Researcher: A proline in a loop of our target, an Mth938-like domain-containing protein from Betaproteobacteria, lies against two helices of a minibinder.

The target sequence is: MKLQSDPHSGAHTITGYGDGYVEINQIAYSHAVLLRSDGEILAWPVASFDDLASAHFADMAILKPELILIGTGKRQRFPRPELLKTLIDAKIGFEVMDSQAACRTYNILVGEGRQVLLALIVEAP

The starting binder is: MSERERMIELLVEGKLIIPLLEVMGHLPPKAFKAAKKAARELAKARDKGDRRRARRAARRIIRILEKEPKEAKEFEDKYEEWLAEQ

In silico complex, binder last:
Amino acid sequence: MKLQSDPHSGAHTITGYGDGYVEINQIAYSHAVLLRSDGEILAWPVASFDDLASAHFADMAILKPELILIGTGKRQRFPRPELLKTLIDAKIGFEVMDSQAACRTYNILVGEGRQVLLALIVEAP
Amino acid sequence: MSERERMIELLVEGKLIIPLLEVMGHLPPKAFKAAKKAARELAKARDKGDRRRARRAARRIIRILEKEPKEAKEFEDKYEEWLAEQ
């Protein structure tokens, strides 16, 4: 699936998402990523939703984002409440959705000039 | 404590993780695959409070970086930058 990027920002934007990949600035990645519009694309060592652990949420909190979009893969799945405690305690806002929706929401928010962290799970085919 | 061991202990404590992920993305494909596996092991060990396994995973990551001179230097530079901000 191809997604419309906003060329005016110069920011990292998602140009595609599909089975086993995410495309950022027209380059395909076959793994999960942590993505900010103005930072390096981070290879996120999470293979699936079931890999999520408290340490991963603590790592996200280190980036001190205003909002985290969590893309959970092909289907929306909500992390166990104990995993989210770090974000709640740090008062970091988050939204959980399937990865395709997360990609679309990320592009919209970045196009509006918002500073978001996309934590995107990319499930293998 | 040596600089190498200091980096290992910081990774075990959940520090230097973002600099690590930044540098991992620049590794050649074979090294990247190995580092990604070790980083997953590190996160699991950290979550369980298993410091011995976390150190083992962190040491593996450092050894992978040490075999790649450009990425090793990049990580050392990011480590120094991280220290200056503490």
């Amino acid at each position: 699936m191809k997604l419309q990027s906003d060329p005016h920002s110069g920011a990292h934007t998602i140009t595609g998402y599909g089975d086993g990949y995410v495309e950022i600035n027209q380059i395909a990645y076959s793994h999960a990523v942590l993505l900010r519009s103005d930072g390096e694309i981070l290879a996120w060592p999470v293979a699936s939703f079931d890999d999520l652990a408290s340490a991963h949420f603590a790592d996200m909190a280190i980036l001190k984002p205003e909002l985290i979009l969590i893309g959970t893969g092909k289907r929306q799945r909500f992390p166990r409440p104990e995993l989210l405690k770090t974000l709640i305690d740090a008062k970091i806002g988050f939204e959980v959705m399937d990865s395709q929706a997360a990609c679309r929401t990320y592009n919209i928010l970045v196009g509006e000039g918002r500073q978001v962290l996309l934590a995107l799970i990319v499930e293998a085919p | 404590m040596s600089e190498r061991e200091r980096m290992i202990e910081l990774l075990v404590e959940g520090k230097l993780i973002i600099p690590l992920l930044e540098v991992m993305g620049h590794l050649p494909p074979k090294a990247f695959k190995a580092a990604k596996k070790a980083a997953r092991e590190l996160a699991k060990a950290r979550d369980k409070g298993d410091r011995r396994r976390a150190r083992r995973a962190a040491r593996r990551i450092i050894r992978i970086l040490e075999k790649e001179p450009k990425e090793a230097k990049e990580f050392e530079d990011k480590y120094e930058e991280w220290l200056a901000e503490q």

What surrounds that proline?

Modeller: That is target P45. Binder helices 2 and 3 also cover the target's nonpolar L42 and L63, its acidic E40, D51 and D59, and the stretch from A53 to H56. All structures and binding outcomes here are computational estimates, and none has been measured.

Researcher: Is R46H an upgrade over the starting binder?

Modeller: No, it's predicted to be a large downgrade. Binder R46, on helix 3, rests against target A55 and forms a salt bridge with D59. Histidine yields no reliable pose, probably because it is shorter and mostly uncharged.

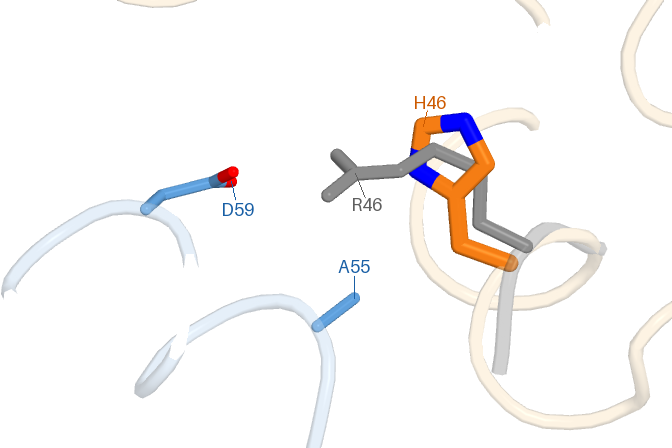
R46H is laid onto the earlier pose, with the old side chain gray, the new one orange, and target A55 and D59 blue. In every panel, a dashed line is a polar contact in that particular model; a bond that most other predictions lack is treated as absent in the text.

Researcher: How does the I17M variant compare with the start?

Modeller: It's predicted to bind more tightly and becomes the best design so far. Both side chains touch target D59 from helix 2, so the contacts don't explain the gain. Flexible, unbranched methionine may fit more comfortably.

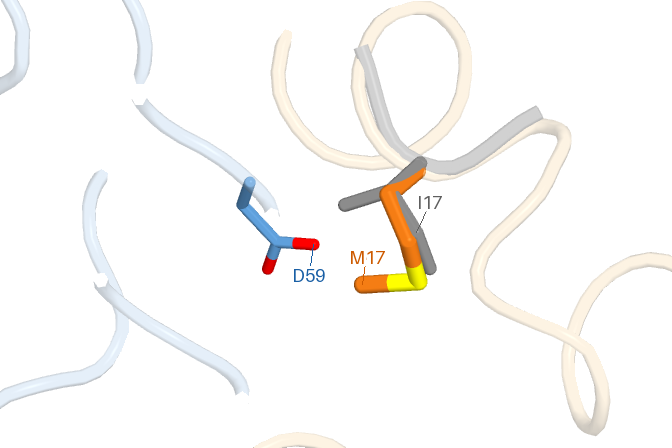
I17M is shown beside target D59.

Researcher: If that binder carried R40Y, would binding get stronger?

Modeller: No, it's expected to weaken sharply. Binder R40, on helix 3, lies against target P45 and pairs with D51. Tyrosine still touches D51 but gives up the salt bridge and the proline contact, which likely explains the drop.

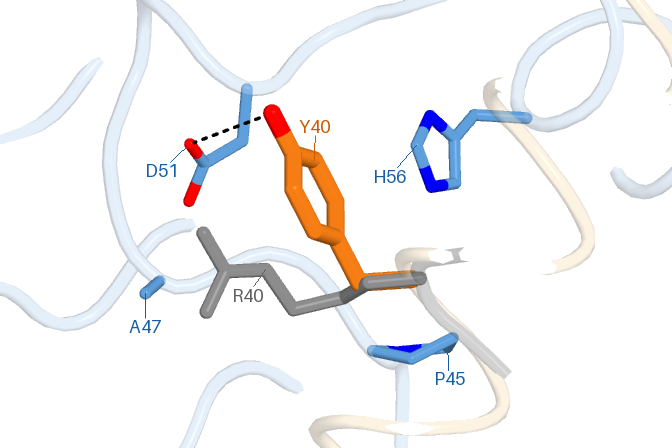
R40Y is shown with target P45, A47, D51 and H56.

Researcher: Is A43L an upgrade over the best design so far?

Modeller: No, it's a large predicted downgrade. Binder A43, on helix 3, sits against target H56. Leucine also reaches target A55, but binder R46 loses its contact there, and binder D47 stops packing against target S54. The bulk seems to crowd its neighbours.

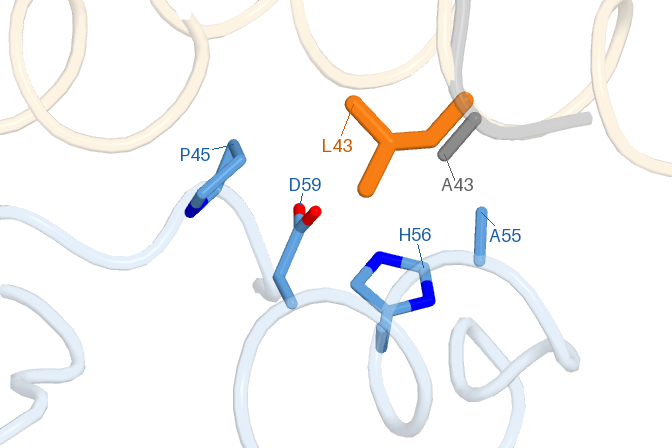
A43L is shown with target P45, A55, H56 and D59.

Researcher: Describe how the R40V variant binds.

Modeller: Far more weakly, by prediction. Valine keeps the contact with target P45 but loses the D51 salt bridge, and a new hydrogen bond from binder H26 to target E40 doesn't compensate. Alongside tyrosine, this suggests that the charge pairing matters.

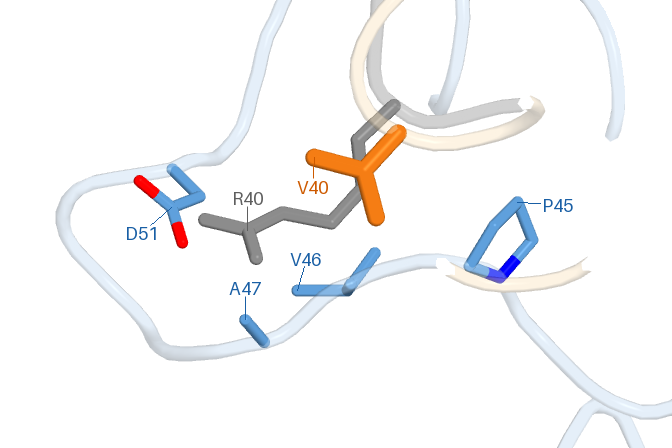
R40V is shown with target P45, V46, A47 and D51.

Researcher: Would D47S strengthen binding?

Modeller: Yes, the predicted gain is large, and serine is carried forward with M17. On helix 3, aspartate touches target A53 and S54, hydrogen bonding to the side chain and backbone of S54. Serine sheds the packing, keeps those bonds and adds one to the backbone of target A55. Binder R40 also gains contact with target A47. A small hydroxyl, able to donate and accept hydrogen bonds, probably suits this backbone better.

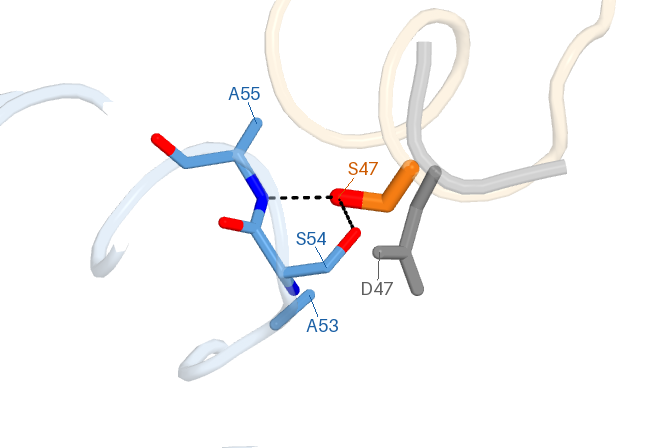
D47S is shown with target A53, S54 and A55.

Researcher: Is A39M an upgrade on that design?

Modeller: No, it's modelled as a downgrade. Either residue touches target P45 from helix 3, but with methionine, binder R40 loses contact with target A47. The longer side chain finds no new partner and may disturb the fit.

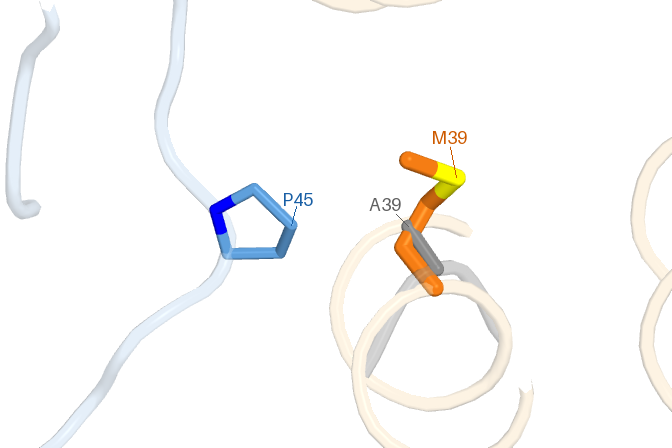
A39M is shown beside target P45.

Researcher: How does F32Q compare with the best design so far?

Modeller: Its computed binding is much weaker. Binder F32, on helix 3, lies against target H31 and A43, while the glutamine variant can't be placed with confidence. A polar amide presumably cannot replace the ring's broad nonpolar face.

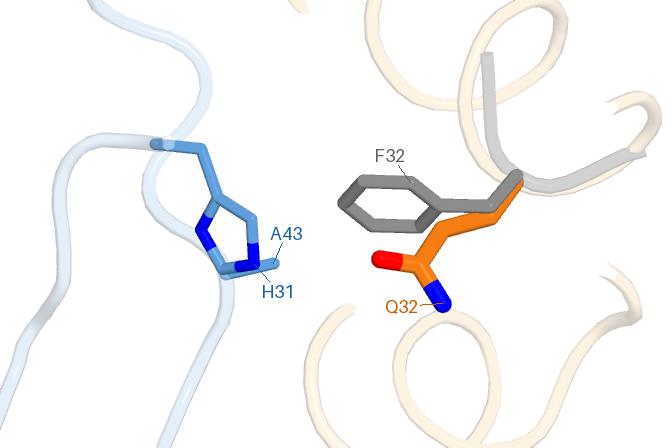
F32Q is laid onto the earlier pose near target H31 and A43.

Researcher: If the binder carried R46A, would it hold more tightly?

Modeller: No, predicted binding falls steeply, and the pose is uncertain. Like histidine, alanine lacks arginine's reach and dependable charge, again suggesting that the bridge to target D59 is important.

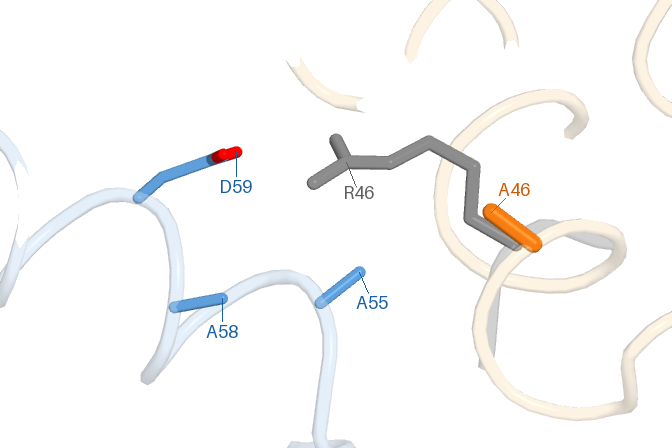
R46A is laid onto the earlier pose near target A55, A58 and D59.

Researcher: Is E22V an upgrade?

Modeller: No, it's a large computed downgrade. Binder E22, on helix 2, touches target E40 and L42, putting like charges close together. Valine removes that apparent repulsion and keeps both partners, so the contacts leave this loss unexplained.

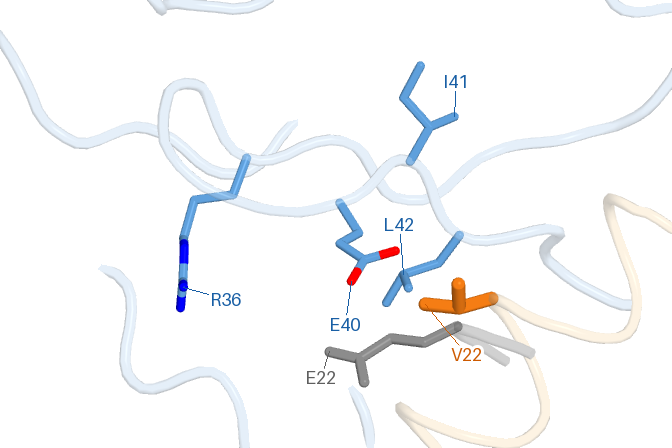
E22V is shown with target R36, E40, I41 and L42.

Researcher: Describe how the S47N variant binds.

Modeller: Much more weakly than the best design so far, according to the prediction. No dependable pose emerges. Asparagine can hydrogen bond, but its larger amide probably cannot reproduce serine's geometry against target S54 and A55.

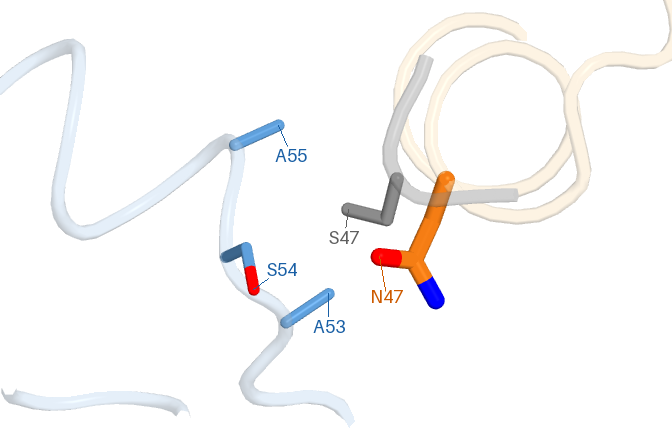
S47N is shown with target A53, S54 and A55.

Researcher: Would binding get stronger with S47Y?

Modeller: No, it's expected to weaken greatly, with the binder's placement unresolved. Tyrosine keeps a hydroxyl but holds it beyond a bulky ring, likely too far out to replace serine's hydrogen bonds.

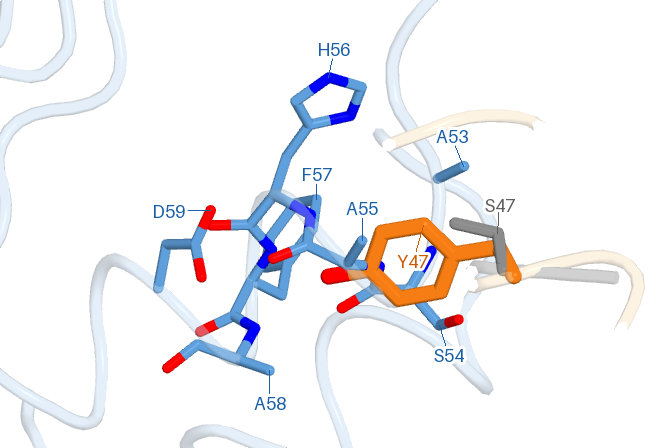
S47Y is laid onto the earlier pose along target A53 through D59.

Researcher: With binder S47 in place, is R40Y an upgrade?

Modeller: No, it's again a large predicted downgrade, now without a trustworthy pose. Arginine here touches target P45 and A47 and pairs with D51. Losing its charge remains the likely problem.

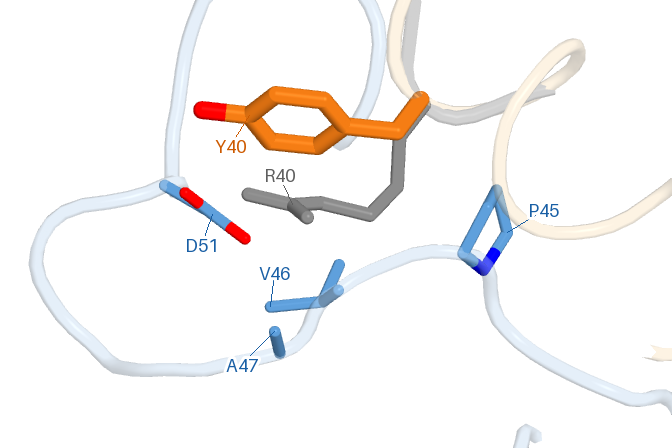
R40Y is laid onto the earlier pose near target P45, V46, A47 and D51.

Researcher: How does the E22L variant compare?

Modeller: It's modelled to bind far more weakly. Leucine still touches target E40 and L42. Binder L21 trades target L42 for packing and a backbone hydrogen bond with target A43. Binder K36 gains contact with target P45, while binder R40 loses target A47. These mixed shifts give no clear cause, but valine and leucine together suggest that this position prefers a polar or charged residue.

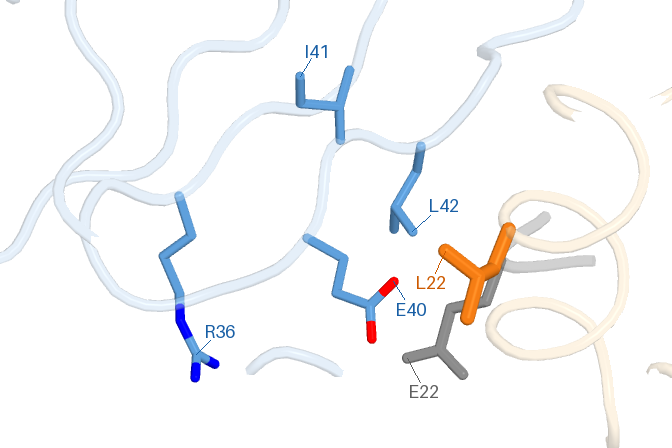
E22L is shown with target R36, E40, I41 and L42.

Researcher: If the binder carried L21F, would binding get stronger?

Modeller: Yes, it's predicted to strengthen, and the change is kept. Leucine, on helix 2, touches target L42 and P45. Phenylalanine retains those, adds target L34, A43, W44 and D59, and makes a backbone-to-backbone hydrogen bond with target A43. Binder M17 also reaches target I62, although binder R40 loses target A47. The ring seems to fill this largely nonpolar patch more completely.

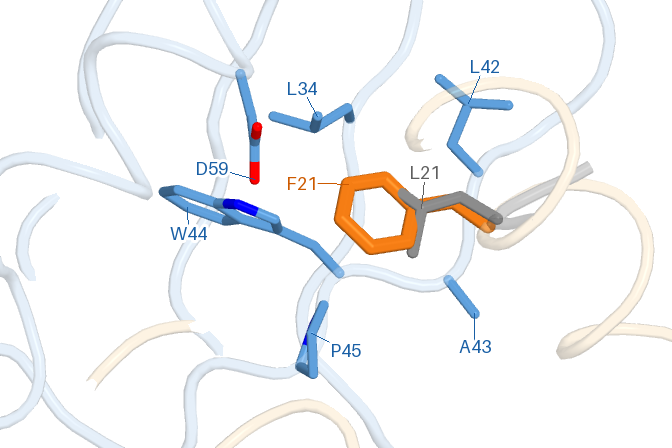
L21F is shown with target L34, L42, A43, W44, P45 and D59.

Researcher: Is M17K an upgrade over that design?

Modeller: No, it's a large predicted downgrade. Methionine lies against target D59 and I62, whereas lysine gives no convincing pose. Although lysine could in principle pair with D59, nonpolar packing appears more valuable here.

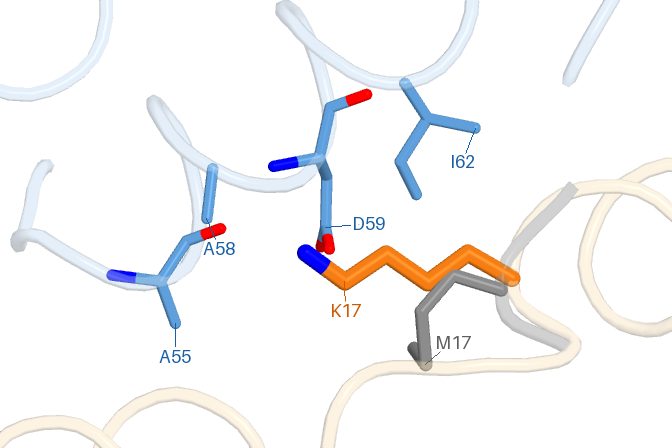
M17K is laid onto the earlier pose near target A55, A58, D59 and I62.

Researcher: Which design is best overall?

Modeller: I17M+L21F+D47S, which has a confidently modelled interface and is predicted to bind far better than the start.

Its sequence is: MSERERMIELLVEGKLMIPLFEVMGHLPPKAFKAAKKAARELAKARSKGDRRRARRAARRIIRILEKEPKEAKEFEDKYEEWLAEQ

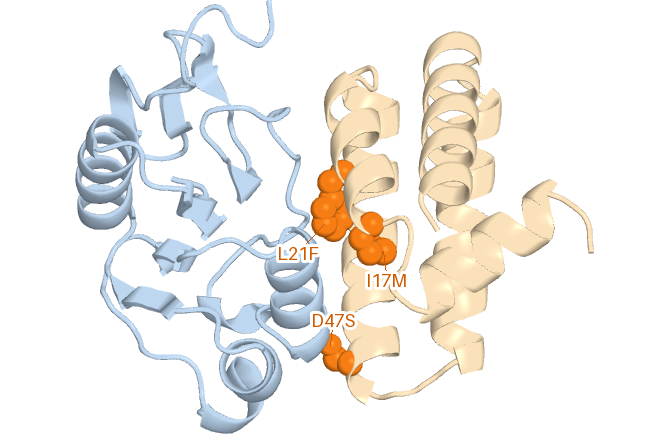
The whole final complex shows the target in pale blue and the binder in pale orange, with the I17M+L21F+D47S side chains as orange spheres.

Researcher: What does this target want from a binder?

Modeller: The predictions favor nonpolar packing from binder helix 2, with methionine at 17 against target D59 and I62, and phenylalanine at 21 across target L34 and L42 through P45. On helix 3, they favor phenylalanine at 32, arginines at 40 and 46 to pair with target D51 and D59, and a small serine at 47 to hydrogen bond with the backbone of target S54 and A55.

They argue against enlarging the binder's A39, A43 or S47, removing either arginine, or putting polar side chains at 17 or 32. They also favor keeping binder E22 over a nonpolar replacement, despite the like charge on target E40.